The starting design was a 124-residue nanobody, modelled against a largely helical surface of a Chloroflexota protein containing an extradiol ring-cleavage dioxygenase LigA subunit domain.

Target sequence: MSHQALQAIIGMAIVDREFRQALLSSSEEAVAGFDLAPEEFQAVTAIKAETFEEFAGELHKWIVSTNGRGKRSPLVSPAKGLRYSFA

Starting nanobody: QVQLQESGGGLVQAGGSLRLSCAASGRTDRIIVIGWFRQAPGKEREFVATVIIRIGIEVYADFVKGRFTLSRDNAKNMVYLQMNSLKPEDTAVYYCGALAYDDDDSSGDEVLYWGQGTQVTVSS

The two are predicted to dock like this:
Amino acid sequence: MSHQALQAIIGMAIVDREFRQALLSSSEEAVAGFDLAPEEFQAVTAIKAETFEEFAGELHKWIVSTNGRGKRSPLVSPAKGLRYSFA
Amino acid sequence: QVQLQESGGGLVQAGGSLRLSCAASGRTDRIIVIGWFRQAPGKEREFVATVIIRIGIEVYADFVKGRFTLSRDNAKNMVYLQMNSLKPEDTAVYYCGALAYDDDDSSGDEVLYWGQGTQVTVSS
């Protein structure tokens, strides 16, 4: 519902090479079976990334931009990292 | 090649805490993602929490709901999972997993490595 489908997509992309490649090359087809809200679907399929790291980074930016709570600590040191939940 | 070794599992009462550790060795400079997955009896292995190393983004499964926290000690090549407010539903074998670039001529292929797992049992 909220962002559960996005979390599932990221988790699957980590463990499933074929899904990871499909997510980068033909995202609409790759995510068709996930219960994405219309705005989530548009965000995912609009991402143009050559690597999974880039894809995850762009998705993170979208989530933060649509979640006001993500603005509390927008700057991240390399030692700490950003902390967030897709819910 | 990457080797992963988990520790810190055990038996704990509901509401309790555990801290899992994962020691990474080998070509750790090639690791893209490292973190934790779990598998309960009769269920599929599921994502728990990971960090994308180069950009420092931590991603948590929805069921975590702020109860678990990732941390790293880069000098020791250690990744930790602090598990608080544990529930019986958290009972599972917890695996450290790492996605790393292949050791060959930089074709861009990735390989997924797993540790042996550590049992976490939460009693009510």
């Amino acid at each position: 519902m909220s962002h559960q489908a996005l979390q599932a997509i990221i988790g699957m992309a980590i463990v499933d090479r074929e899904f990871r490649q499909a997510l980068l090359s033909s995202s609409e087809e790759a995510v068709a079976g996930f219960d994405l809200a219309p705005e989530e679907f548009q965000a995912v399929t609009a991402i143009k990334a050559e690597t999974f790291e880039e894809f995850a980074g762009e998705l993170h930016k979208w989530i933060v931009s649509t979640n006001g709570r993500g603005k509390r600590s927008p700057l991240v040191s390399p030692a700490k990292g950003l902390r967030y939940s897709f819910a | 090649q990457v080797q992963l070794q988990e520790s810190g599992g055990g038996l704990v009462q509901a509401g309790g805490s555990l801290r899992l550790s994962c020691a990474a060795s080998g070509r750790t400079d090639r690791i893209i993602v490292i973190g934790w997955f779990r598998q309960a009896p009769g269920k599929e292995r599921e994502f728990v929490a990971t960090v994308i190393i180069r950009i420092g983004i931590e991603v948590y499964a929805d069921f975590v709901k702020g109860r678990f926290t990732l941390s790293r000690d880069n000098a020791k090549n250690m990744v930790y999972l602090q598990m608080n407010s544990l529930k019986p539903e958290d009972t599972a074998v917890y695996y450290c997993g790492a996605l790393a670039y292949d050791d060959d001529d930089s074709s861009g292929d990735e390989v997924l490595y797993w540790g042996q797992g550590t049992q976490v049992t939460v009693s009510s």

Residues are numbered sequentially along each chain, not by an antibody scheme. The nanobody's Val33, Phe37, Thr50, Leu112 and Trp114 covered a hydrophobic patch formed by the target's Ile14 and Val15. Around it, the binder's Arg54 and Tyr101 engaged target Glu53, its Glu110 paired with target Arg20, and its Asp62 hydrogen-bonded to target Gln4 and Gln7. All structures and effects described here were computed from predicted interfaces, not measured. Each mutant was built on the best design so far, called the reference, and compared with it.

The first mutant, E58T, replaced a CDR2 glutamate that grazed the target's Lys80. Predicted affinity was essentially unchanged, and the starting design remained the reference. The pose shifted and the threonine found no steady partner, suggesting that the glutamate had contributed little.

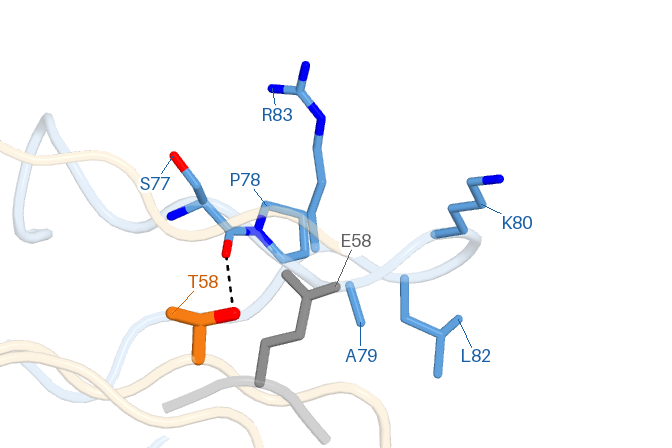
E58T near target Lys80 and Leu82, with the old side chain gray, the new one orange and target residues blue. The close-ups each come from a single predicted structure, whose polar contacts are dashed; the description keeps to bonds found in a majority of the models.

T50I, I57P and L112V altered binder residues that lay against target Ile14, His60 and Val15, respectively. Predicted affinity was lower. In a shifted pose, the proline still met His60, but the binder's Ile50 and Val112 made only glancing contacts. A looser cover over the hydrophobic patch may have outweighed a new contact between binder Leu99 and target Phe52.

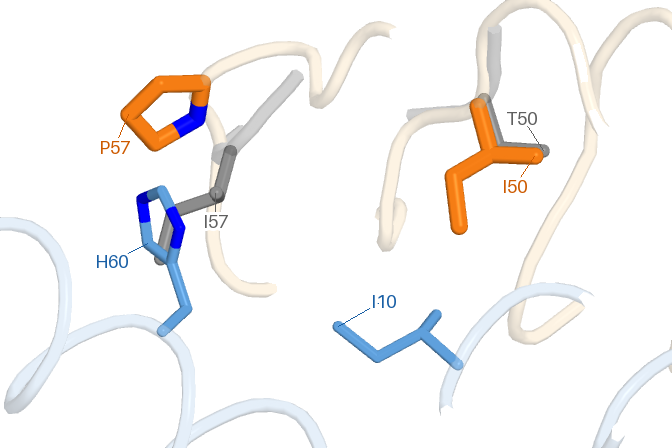
I57P and T50I with target Ile10 and His60, the old binder laid onto the new pose.

Next came V33I, I52Y and R54Y. In CDR1, Val33 packed against target Ile14 and Phe52; in CDR2, Ile52 brushed target Glu53 and Ala56, and Arg54 formed a salt bridge with that glutamate. Predicted affinity was far lower, and the complex could not be modelled reliably. Added bulk and the lost charge were both plausible causes.

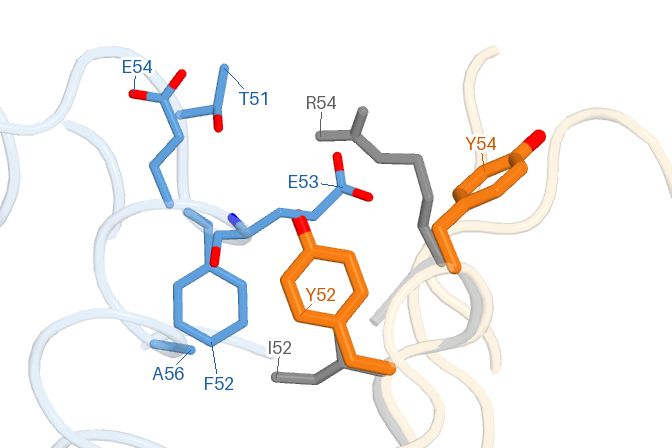
I52Y and R54Y laid onto the reference pose, near target Phe52, Glu53 and Ala56.

V59Y, E110Y and L112F put aromatic rings in place of a light touch on target Ile10, the salt bridge to Arg20 and the packing on Val15. The result was much lower predicted affinity, again with no dependable pose. The rings may have been too large, and tyrosine could not replace glutamate's charge.

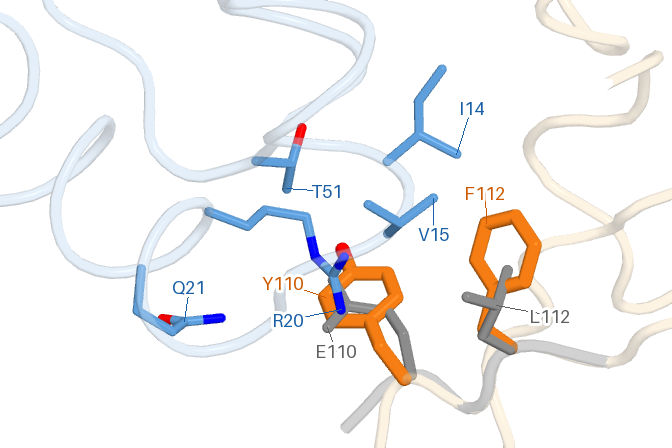
E110Y and L112F laid onto the reference pose, near target Val15 and Arg20.

In the mutant carrying I32Y, L99E and Y101G, the original isoleucine had rested on target Glu53, the leucine on Arg20, and the tyrosine had hydrogen-bonded to Glu53. Predicted affinity fell steeply. No trustworthy structure emerged, though burying a carboxylate near the hydrophobic patch could have been costly.

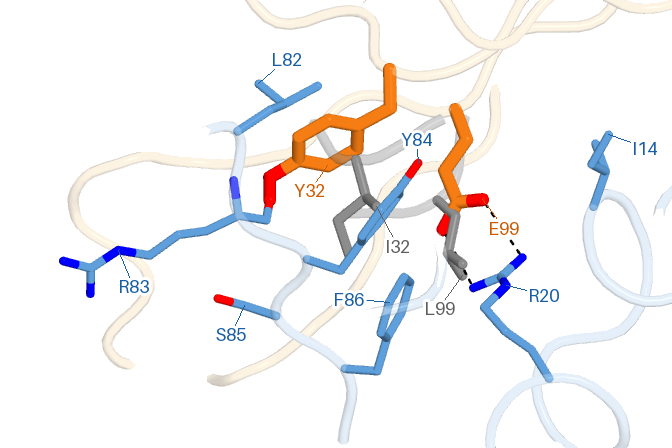
I32Y and L99E with target residues including Ile14, Arg20 and Tyr84.

S107P changed a CDR3 serine that had no steady contact with the target. Predicted affinity was higher, and this mutant became the reference. The proline made no lasting contact either, but the pose shifted and binder Tyr60 gained a backbone hydrogen bond to target Gln7. Because proline restricts the backbone, it may have helped by shaping the loop.

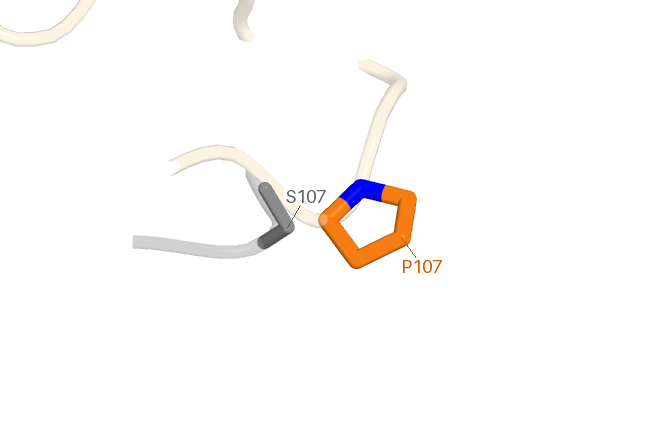
S107P, with no target residue close enough to be drawn.

I55L, Y101I and G108R followed. The binder's Ile55 packed on target Ala56, Tyr101 hydrogen-bonded to Glu53, and Gly108 had no regular partner. Together they gave higher predicted affinity and were carried forward. As the pose moved, binder Leu55 kept only light contacts and Ile101 none that lasted, while Arg108 lay against target Thr51 and formed a salt bridge with Glu53. That pairing was the likeliest benefit, although it was not isolated, and binder Glu110 now sat unfavorably near the same acid.

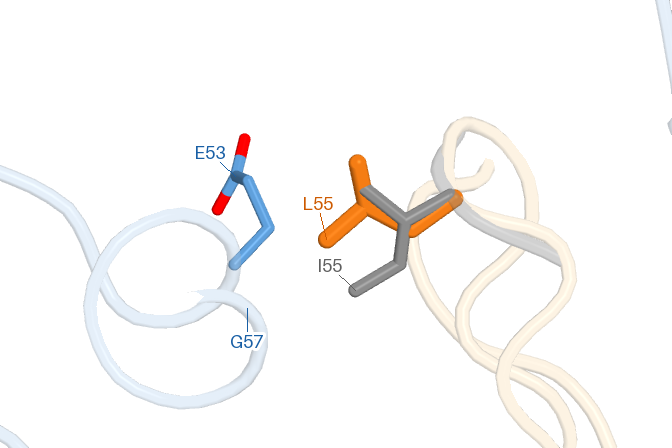
I55L with target Glu53 and Gly57, the old binder laid onto the new pose.

V33A, R108G and E110D trimmed the valine on target Ile14 and Phe52, removed the arginine paired with Glu53, and shortened the glutamate paired with Arg20. This lowered predicted affinity. The alanine only skimmed Ile14, the glycine lost hold of the target, and the aspartate scarcely reached Arg20. The missing salt bridges offered the simplest explanation.

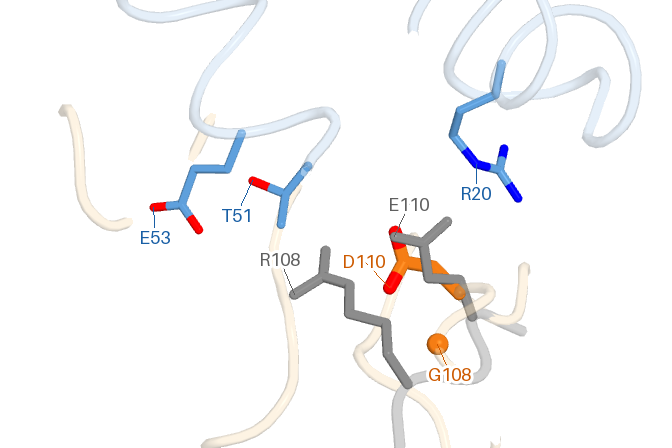
E110D and R108G with target Arg20, Thr51 and Glu53.

Another mutant combined T50L, at the contact with target Ile14, L55F, at a light contact with Glu53 and Gly57, and L99V, at the contact with Arg20. Predicted affinity was far lower. Binder Leu50 still met Ile14, Phe55 packed more extensively than its predecessor, and Arg54 gained a salt bridge to target Glu54. The shorter Val99, however, hardly reached Ile14 or Arg20, which may have mattered more than the gains.

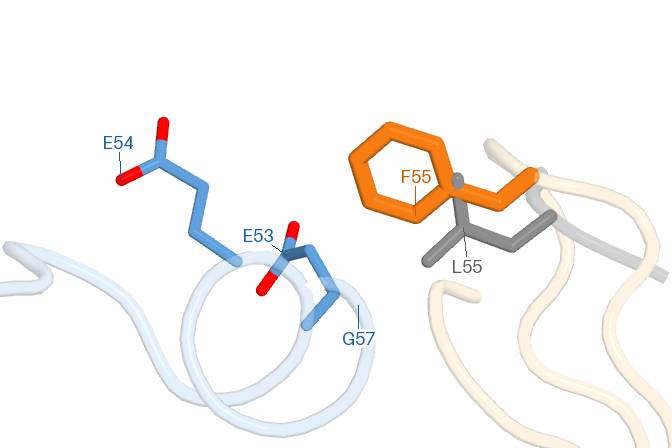
L55F with target Glu53, Glu54 and Gly57.

V33A returned, now with G56D and E58L in CDR2. The valine sat on target Ile14 and Phe52, the glycine had no steady contact, and the glutamate grazed target Tyr84. With higher predicted affinity, this mutant took over as the reference. The alanine packed on Ile14, the aspartate had no stable partner, and the leucine brushed target Leu82. In the shifted pose, binder Ile52 reached target Phe52, Leu99 reached Ile14, and Asp62 hydrogen-bonded to Ser2. The smaller alanine may have let its neighbors settle closer, but its earlier appearance showed that it did not guarantee a gain.

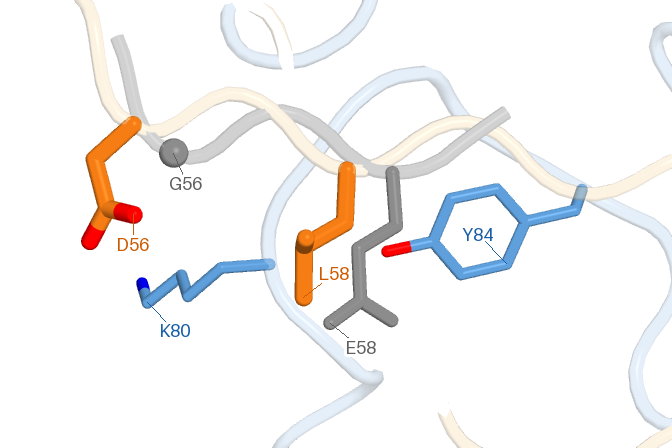
E58L and G56D with target Lys80 and Tyr84.

I32N, L55V and L99I changed residues that packed on target Glu53, skimmed Glu53 and Gly57, and lay across Ile14 and Arg20, respectively. Predicted affinity dropped sharply. Each replacement kept the same partners, but the pose moved, costing binder Glu110 its backbone hydrogen bond to target Arg17 and its packing on Arg20, and Asp62 its bond to Ser2. Isoleucine branches closer to the backbone than leucine and may have displaced CDR3.

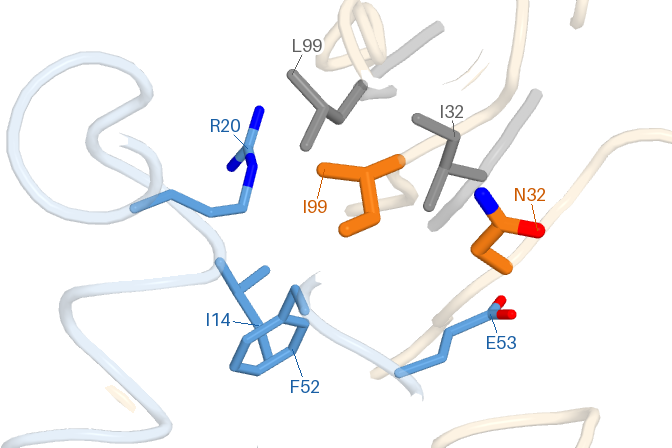
L99I and I32N with target Ile14, Arg20, Phe52 and Glu53.

L99I was also tried with I52V and D109T. Besides the leucine on target Ile14 and Arg20, these replaced an isoleucine on Phe52 and Glu53 and an aspartate salt-bridged to Arg17. Predicted affinity was much lower. Binder Ile99 moved over to target Phe52, Val52 made only faint contacts, and Thr109 had no steady partner. Weaker packing and the lost hold on Arg17 probably both contributed.

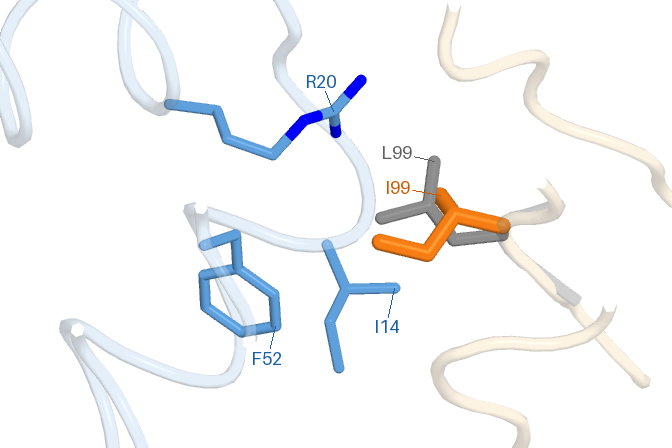
L99I with target Ile14, Arg20 and Phe52.

D109N, E110P and L112K removed the CDR3 acids paired with target Arg17 and Arg20 and replaced the leucine on Val15. A large fall in predicted affinity followed. The lysine still packed on Val15 and hydrogen-bonded to its backbone, but the asparagine and proline merely brushed the arginines. Stripping negative charge from a loop facing basic residues, while adding a positive one, was the probable cause.

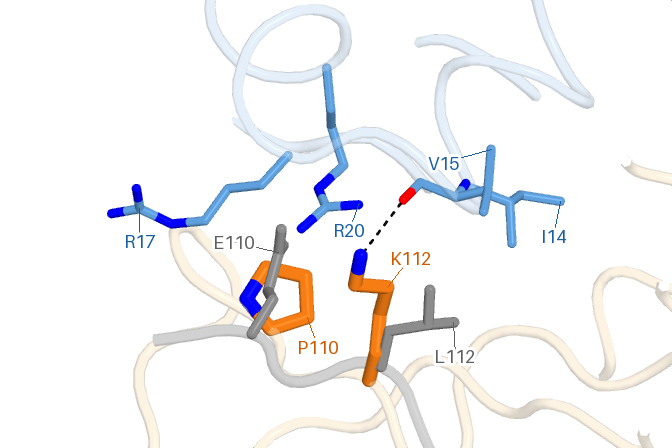
E110P and L112K with target Val15, Arg17 and Arg20.

T50V, I57T and L112F revisited the contacts with target Ile14, His60 and Val15. Predicted affinity came out far lower. All the replacements kept their partners, and the phenylalanine also reached Ile14, while framework Phe37 lost its contact there. The new ring may have crowded Phe37 aside, though the contacts did not fully explain so large a loss.

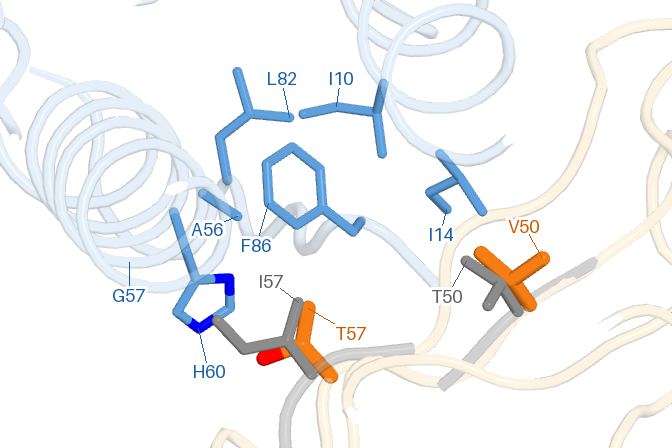
I57T and T50V with target residues including Ile14 and His60.

I52T, R108K and E110S altered the isoleucine on target Phe52 and Glu53, the arginine on Thr51 and Glu53, and the glutamate holding Arg17 and Arg20. The mutant had much lower predicted affinity. The threonine lost steady contact, the serine just grazed Arg20, and the lysine lay against target Glu50 instead of pairing with Glu53. Binder Arg54 took up that salt bridge, apparently without making up for the losses.

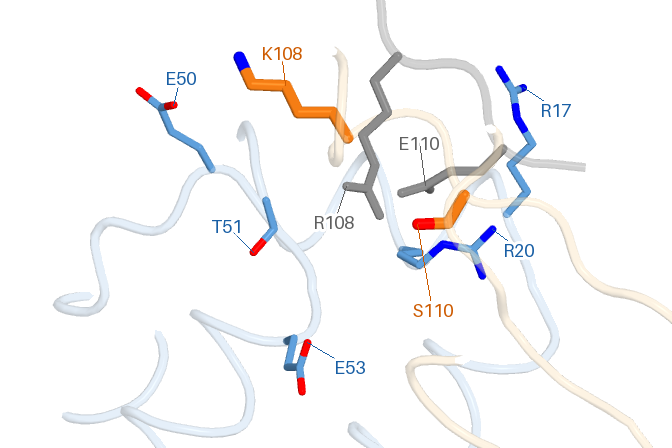
E110S and R108K with target Arg17, Arg20, Glu50 and Glu53.

I52L, on its own, exchanged the CDR2 isoleucine on target Phe52 and Glu53 for its isomer. Predicted affinity was lower. The leucine retained only Phe52, and although binder Arg54 paired with Glu53, Asp62 lost target Ser2 and Glu110 packed less well on Arg20. With size and hydrophobicity conserved, side-chain shape seemed to be what counted.

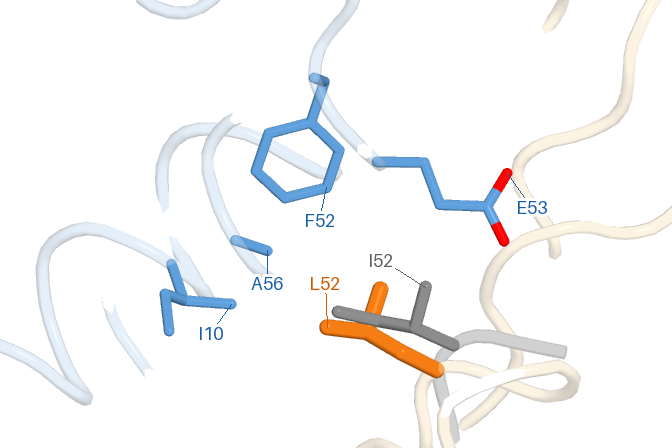
I52L with target Ile10, Phe52, Glu53 and Ala56.

A33N, L99R and D109Y replaced the alanine on target Ile14, the leucine across Ile14 and Arg20, and the aspartate paired with Arg17. Predicted affinity was far lower, and no reliable pose was found. Polar groups on the hydrophobic patch, an arginine facing Arg20 and a lost salt bridge could each have been responsible.

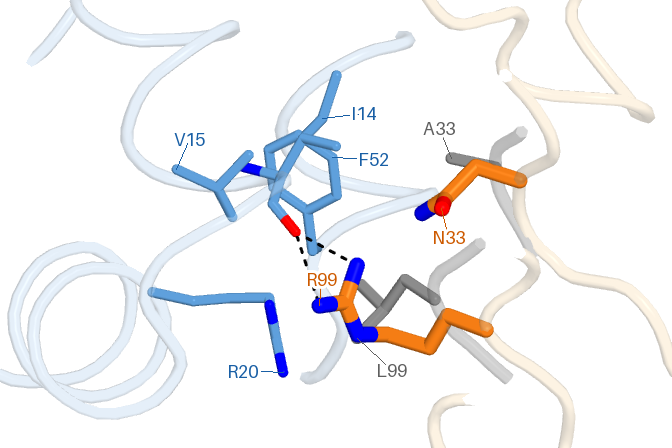
L99R and A33N with target Ile14, Val15, Arg20 and Phe52.

I32L, I57V and L99F made hydrophobic substitutions at the contacts with target Glu53, with His60, and with Ile14 and Arg20, respectively. These left predicted affinity much lower. Binder Leu32 hardly met Glu53, Val57 kept His60 and added target Leu75, and Phe99 traded Ile14 for target Phe52. The ring may have wedged the surfaces apart, since binder Ala33 and Ile52 lost their packing on Ile14 and Phe52.

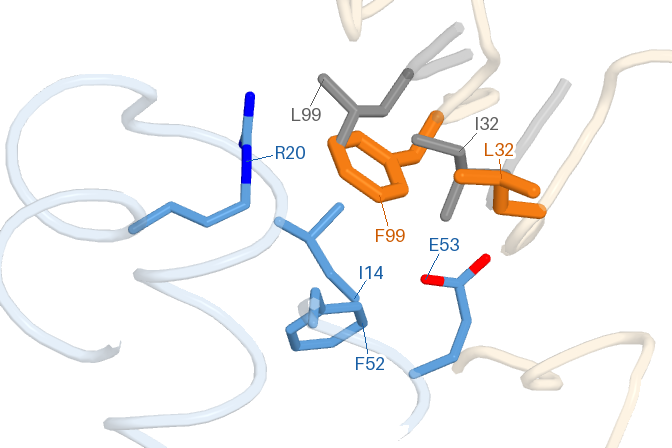
L99F and I32L with target Ile14, Arg20, Phe52 and Glu53.

The best design overall was therefore the reference carrying V33A, I55L, G56D, E58L, Y101I, S107P and G108R. It had a confidently modelled interface and far higher predicted affinity than the start.

Final nanobody: QVQLQESGGGLVQAGGSLRLSCAASGRTDRIIAIGWFRQAPGKEREFVATVIIRLDILVYADFVKGRFTLSRDNAKNMVYLQMNSLKPEDTAVYYCGALAIDDDDSPRDEVLYWGQGTQVTVSS

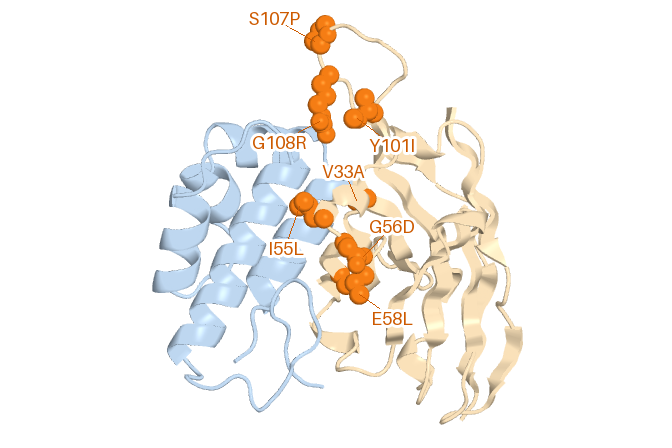
The final complex, with the target pale blue, the binder pale orange and the side chains that differ from the start as orange spheres.

The predictions favored a closely fitted, mostly hydrophobic cover over the target's Ile14, Val15 and Phe52, supplied by the binder's Ala33, Phe37, Thr50, Ile52, Leu99, Leu112 and Trp114. Every mutant that replaced Thr50, Ile52, Leu99 or Leu112 had lower predicted affinity, although only Ile52 was tested alone. At the edges, the binder's Ile32 and Ile57 rested on target Glu53 and His60, while its Tyr60 and Asp62 hydrogen-bonded to the target's N-terminal segment.

Around that center, the predictions favored complementary charges with enough reach: arginine at binder position 108 for target Glu53, aspartate at 109 for Arg17 and glutamate at 110 for Arg20. Proline at 107 helped without a steady contact of its own. They argued against removing or shortening those charged side chains, against adding aromatic bulk or charge over the hydrophobic patch, and against assuming that one aliphatic residue could stand in for another.